Designing a minibinder against a Sporormia fimetaria protein

The target is a Zn(2)-C6 fungal-type domain-containing protein from Sporormia fimetaria CBS 119925.

Target sequence: MPKVPSSSSTNRRLSLASFIDDFGDTMPVPCRNCRVAGLSCRVHVRSGRCNECNRKNLRNCNIRISENEWAAIRDEKNRLQARLDELRQKEEEMRKEKQEIQEALRVNAEKAAEAIAVEDASLTLLEQQEGTVAPSDGLALSPFTWSAMSGFGDEVWAAGVPEYLGDPRVGSGGTVPTSGDNS

Starting binder: SSLSKAERLSKLMSMMAFYNQLEQELEAAEDEEADDAGAENFDDMSPKGQNKFLIAYMDDIFREELPKL

Predicted complex (target, then binder):
């Protein structure tokens, strides 16, 4: 049991103040006591007094809120909070999707490394026959083939530079000139 | 609101414990004390009336806050 078995009037009053602290609404215009003290004035429709006036047992909490005004304040607060919760969920979904794309890029890079390993095995066989095989096969590619990889295919490889490996700039010396906010 | 979802849950759990304590106090009292006088301030209520007020207030908070979890 977090409390003494019997509650005193003081304990009840302080508990009420704490509940208003946690679940009440901040008044647009604080009561006089809160304004003088520079404190946040929070109220609930059933509390009778604001949180601080309950805590300090002050009887002249000068707040007046009609039931309609209170309902409107509560409804707007709930609507805005629900919207914030929705936005937070969308942020989490986007973060997870970003992580999934980053993982897919890592897997694709592993596939490329595997393909290179197979090619290296082929080159090893050629080296066993002639000793050393120069990488002239790479030089047999035309300048247009290299230009196409630089123009179109290069962006596929370079634009996929993952941010998960620290913060290297994308591409070979060139930056992706997209928005600099990288957010 | 200023409370995160985790903070909100923690506060609601603490409220539930206090709620149960006040319910036990009301059951132990079993008085016929009528506490429907028009007290305007919490301090003007009898101890039993204060417990009933707090229970009703916590019920309102539970009803409003639990769906947000």
């Amino acid at each position: 049991m977090p409390k003494v078995p019997s509650s005193s009037s003081t304990n009840r009053r302080l508990s009420l103040a704490s509940f208003i602290d946690d679940f009440g609404d901040t008044m647009p215009v604080p009561c006089r006591n809160c304004r003088v003290a520079g404190l946040s004035c929070r109220v609930h429709v059933r509390s009778g007094r604001c949180n601080e006036c309950n805590r300090k047992n002050l009887r002249n909490c000068n707040i007046r809120i009609s039931e309609n005004e209170w309902a409107a304040i509560r409804d707007e607060k709930n609507r805005l909070q629900a919207r914030l919760d929705e936005l937070r969920q969308k942020e989490e979904e986007m973060r997870k999707e970003k992580q999934e794309i980053q993982e897919a890029l890592r897997v694709n890079a592993e596939k490329a490394a595997e393909a290179i390993a197979v090619e290296d095995a082929s080159l090893t066989l050629l080296e066993q026959q002639e000793g050393t095989v120069a990488p002239s096969d790479g030089l047999a590619l035309s300048p247009f083939t290299w230009s196409a990889m630089s123009g179109f295919g290069d962006e596929v490889w370079a634009a996929g530079v993952p941010e998960y490996l620290g913060d290297p700039r994308v591409g070979s010396g060139g930056t992706v000139p997209t928005s600099g906010d990288n957010s | 609101s200023s409370l995160s979802k985790a903070e909100r849950l923690s506060k609601l759990m603490s409220m539930m414990a206090f709620y149960n304590q006040l319910e036990q106090e009301l059951e132990a009292a079993e008085d016929e004390e009528a506490d429907d006088a028009g007290a305007e301030n919490f301090d003007d209520m009898s101890p039993k009336g204060q417990n009933k007020f707090l229970i009703a207030y916590m019920d309102d908070i539970f009803r409003e806050e639990l769906p947000k979890l």

Every structure and every effect on binding described here comes from computation, not from experiment.

The first mutant carries L12I, and the predicted outcome is essentially no change in affinity. In the binder's first helix, L12 packs against target F23, and isoleucine, equally large and nonpolar, does the same. The starting design remains the incumbent, the best design so far.

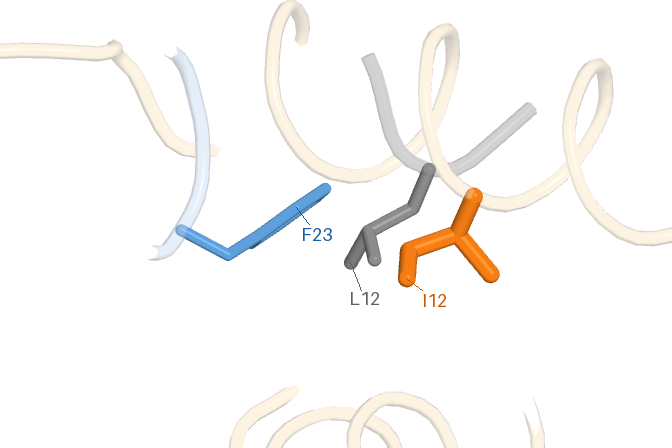
L12I beside target F23, with the old side chain in gray, the new one in orange and the target in blue. Throughout, dashed lines are the polar contacts of just the one model drawn; the description keeps to bonds found in a majority of the models.

The sequence containing L54K+E65I is predicted to bind far more loosely. Both positions lie in the second helix, where L54 rests on target R12, L16 and F19, and E65 on target F23. The mutant has no reliable bound structure and is dropped. A lysine among hydrophobic groups and beside an arginine is a plausible cause, though the edits are not separated.

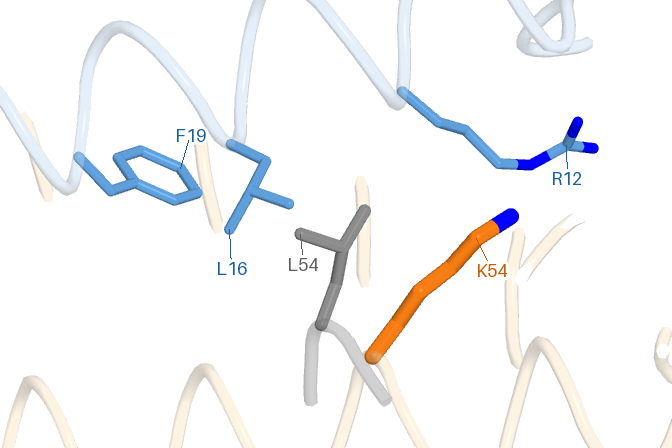
L54K laid onto the earlier design's pose, with target R12, L16 and F19.

After R8Y+M15F, the predicted affinity is much lower. In the first helix, R8 only grazes target F23, while M15 lies against target F19 and F23. With rings at both positions, the binder finds no convincing placement. Crowding is possible, but this pair alone cannot show which edit matters, and the incumbent stands.

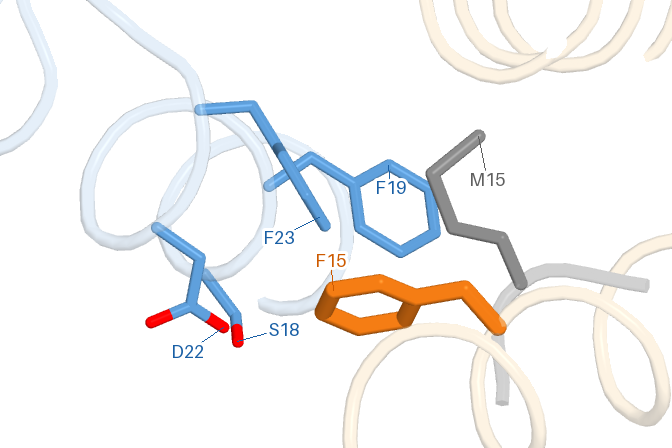
M15F with target S18, F19, D22 and F23.

In the modelled complex, A56P+E65Q is an affinity-enhancing change. In the second helix, A56 has no steady target contact, whereas proline just reaches target R46. Glutamine at 65 packs on target F23 as glutamate did, and a neutral group may suit that ring better. Yet proline usually strains a helix, and binder E25 loses its hydrogen bonds to target S7, so the contacts do not readily explain the gain. Both edits enter the incumbent.

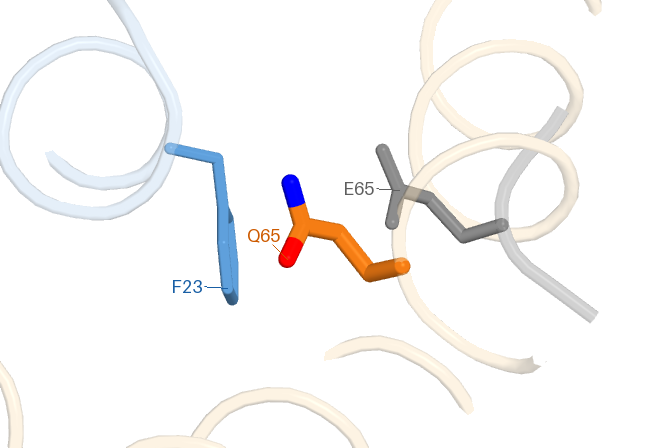
E65Q next to target F23.

Next Q50M is examined, and predicted binding is greatly diminished by it. Early in the second helix, the incumbent's Q50 hydrogen-bonds to target S9 and packs against S9 and R12. Methionine has similar reach but lacks the amide, and no dependable complex emerges. The site appears to need polar bonding as well as bulk, so Q50 stays.

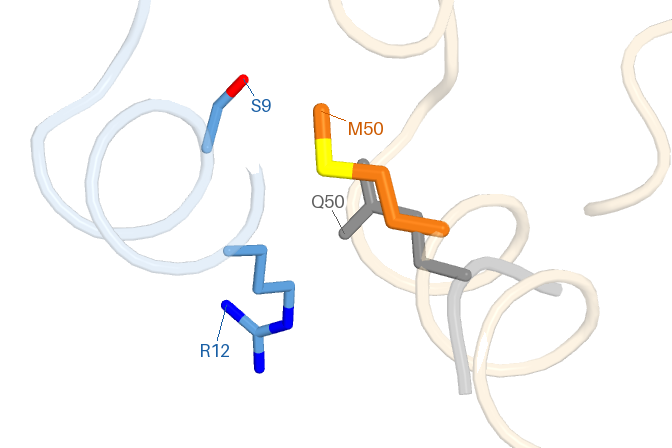
Q50M with target S9 and R12.

For K11Y, the predicted outcome is a large loss of affinity. From the first helix, K11 packs against target D22 and forms a salt bridge with it. Tyrosine cannot supply the positive charge, which probably explains why the mutant has no well-defined binding position. The lysine is retained.

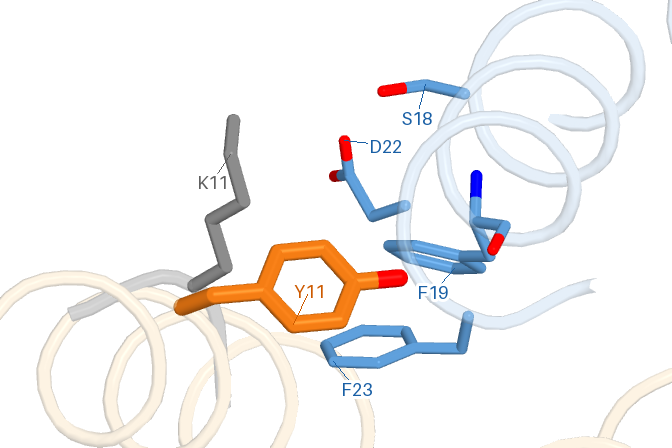
K11Y placed on the earlier design's pose, with target S18, F19, D22 and F23.

The mutant containing A29D+P47K is expected to bind much more loosely. Position 29, in the first helix, makes no steady target contact with either side chain. At the start of the second helix, P47 brushes target R12, while lysine packs against it, bringing two positive charges together. Repulsion may contribute, as may the loss of a proline suited to starting a helix, but A29D cannot be cleared. Neither edit is kept.

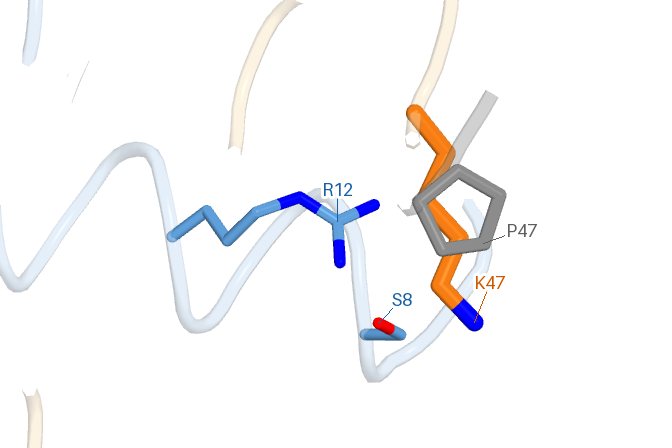
P47K near target S8 and R12.

After R8W+L12F, the computed affinity is far lower. These first-helix positions both face target F23, which R8 touches lightly and L12 packs against. The mutant cannot be placed on the target with confidence and is discarded. Since isoleucine is tolerated at 12, two large rings may simply overfill this space, although either could be responsible.

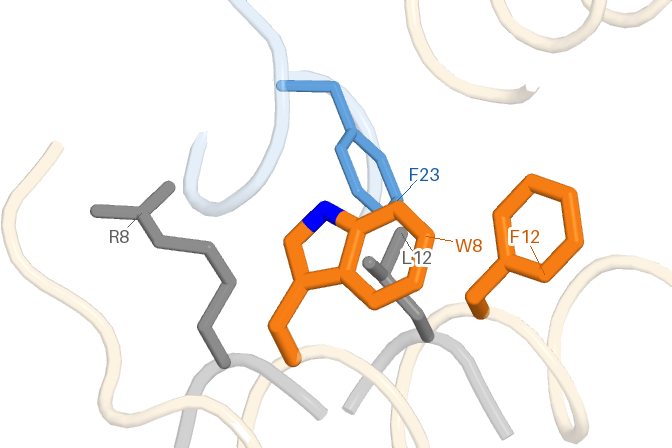
R8W+L12F around target F23.

For the bound design, Y57F is predicted to be affinity-enhancing. In the middle of the second helix, Y57 packs on target L16, F19, H44, R46 and S47. Phenylalanine keeps most of this, giving up S47 in this model and reaching target I20. Removing the hydroxyl probably lets the ring settle better against the nonpolar side chains. Y57F joins A56P and E65Q in the incumbent.

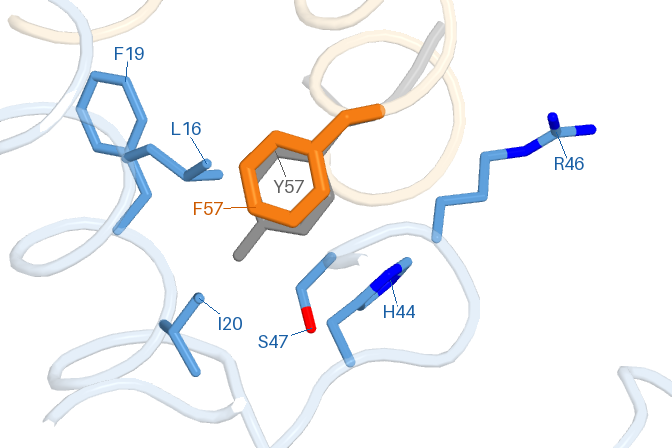
Y57F among target L16, F19, I20, H44, R46 and S47.

When S10A+E23L is examined, modelled binding is largely unaffected. Neither of these first-helix positions has a steady target contact before or after the edits, which fits the outcome. Binder F18 loses its packing on target R12 at no evident net cost. The incumbent is unchanged.

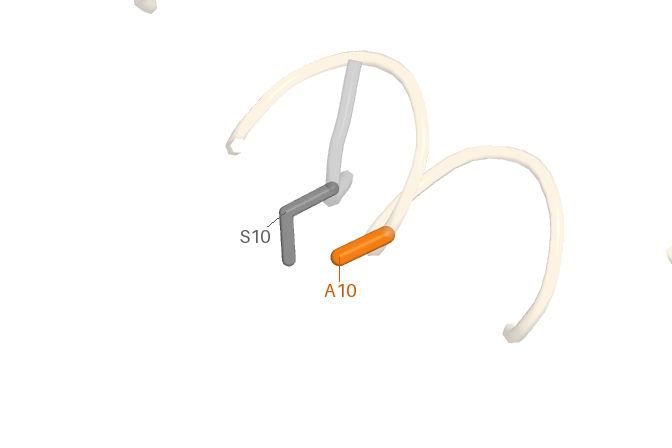
S10A, with no target residue close enough to be drawn.

With F42D, the predicted outcome is a steep loss of affinity. F42, in the loop between the binder's helices, lies against target R12, R13 and L16. Aspartate might seem a good partner for the arginines, but it yields no credible complex. The ring, which stays, probably matters because it covers the leucine and the nonpolar stems of the arginines.

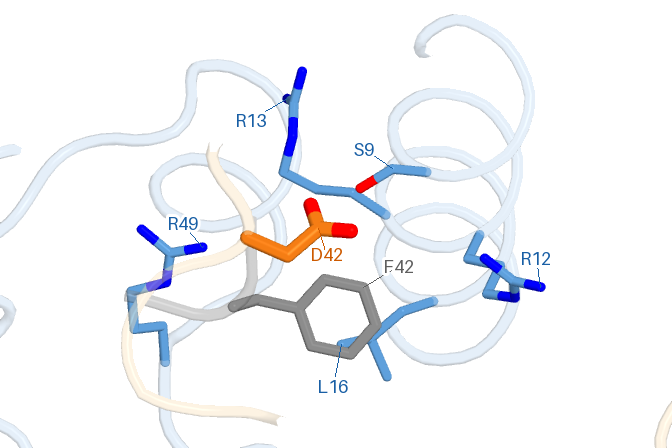
F42D laid onto the earlier design's pose, with target S9, R12, R13, L16 and R49.

The sequence containing K11F+F53Y is predicted to bind far less tightly. In the incumbent, K11 packs on target D22 and F23 and makes its salt bridge to D22, while F53, in the second helix, packs on target L16 and S47. The mutant has no trustworthy bound arrangement and is set aside. As with K11Y, losing the charge could be enough, so the effect of F53Y remains unknown.

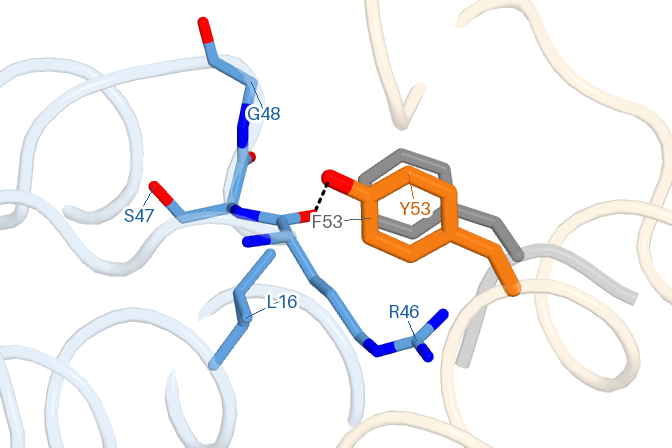
F53Y with target L16, R46, S47 and G48.

After M15F alone, the predicted affinity is much lower. Methionine spans target F19 and F23, whereas phenylalanine touches only F19, and new packing of binder D43 on target N57 does not compensate. A rigid ring may fit this space less well than a flexible chain, which would also account for the result with R8Y+M15F. M15 is retained.

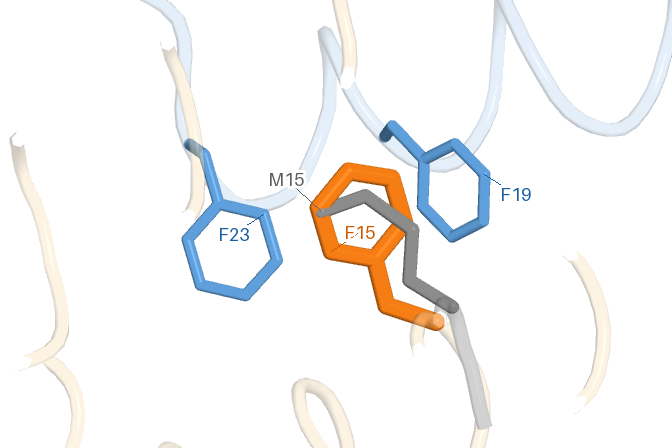
M15F beside target F19 and F23.

In the computed complex, I61V is roughly affinity-neutral. I61, in the second helix, packs on target F23 and H44, and the shorter valine keeps only F23. Its contact with H44 therefore seems dispensable, but with no clear gain the incumbent keeps isoleucine.

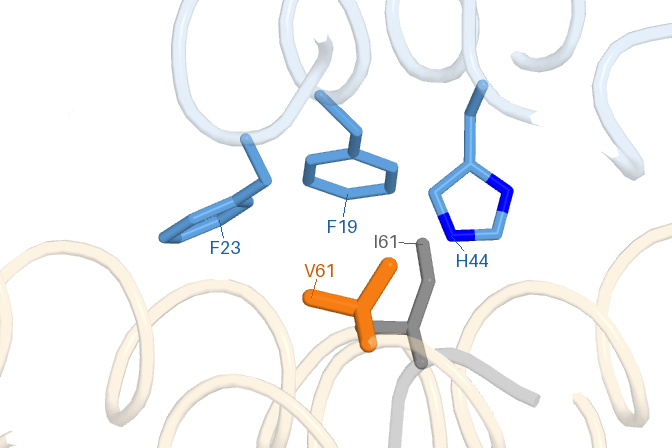
I61V with target F19, F23 and H44.

Here L22I+N51K is examined, and predicted binding is enhanced by it. In the first helix, L22 has no steady target contact, but isoleucine packs on target R12. In the second, N51 only skims R12, while lysine packs against it despite their like charges. Binder E25 loses a salt bridge to R12 but gains packing on target S7, and binder D43 gains packing on target N57. Closer packing around R12 may outweigh the electrostatic cost, though neither edit can be credited alone. Both are carried forward.

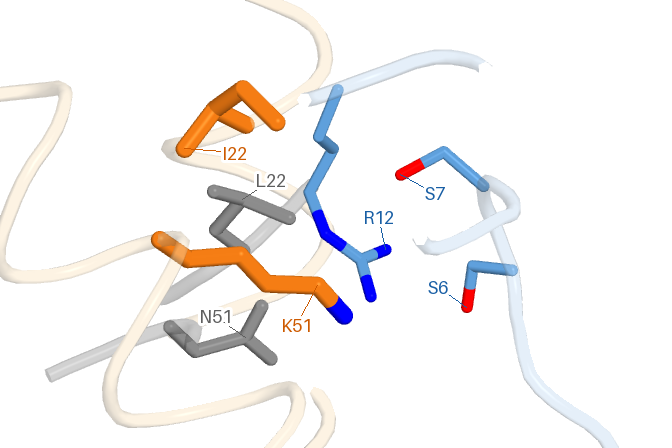
L22I+N51K with target S6, S7 and R12.

The best design overall carries L22I+N51K+A56P+Y57F+E65Q. It has a confidently modelled interface and is predicted to bind far better than the starting binder.

Final binder: SSLSKAERLSKLMSMMAFYNQIEQELEAAEDEEADDAGAENFDDMSPKGQKKFLIPFMDDIFREQLPKL

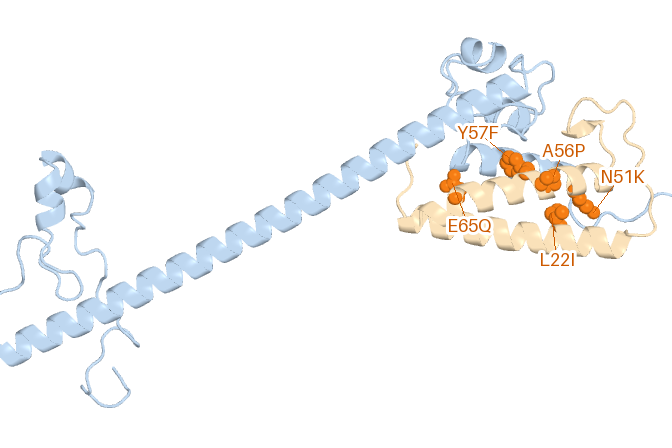
The final complex, with the target in pale blue, the binder in pale orange and the side chains that differ from the start as orange spheres.

The predictions favor a binder that covers the target's helical stripe of L16, F19, I20 and F23 with well-fitted nonpolar side chains. In the binder, that means phenylalanine at 42 and 57, flexible methionine at 15 and aliphatic residues at 12 and 61, supported by F18, F53, L54 and M58. Around this core, they favor a positive charge at binder position 11 for target D22, and a hydrogen-bonding glutamine at 50 for target S9 and R12. In the final model, binder D43, D44 and D60 also form salt bridges with target arginines, although no mutant tests them.

The changes to avoid are aromatic rings at binder positions 11 and 15, methionine at 50 and aspartate at 42. Lysine at 54 and larger rings at 8 and 12 are suspect, but appear only in paired edits. Charge alone is a poor guide near target R12: a new lysine beside it features in both a less favored mutant and a more favored one, so packing and position probably matter as well.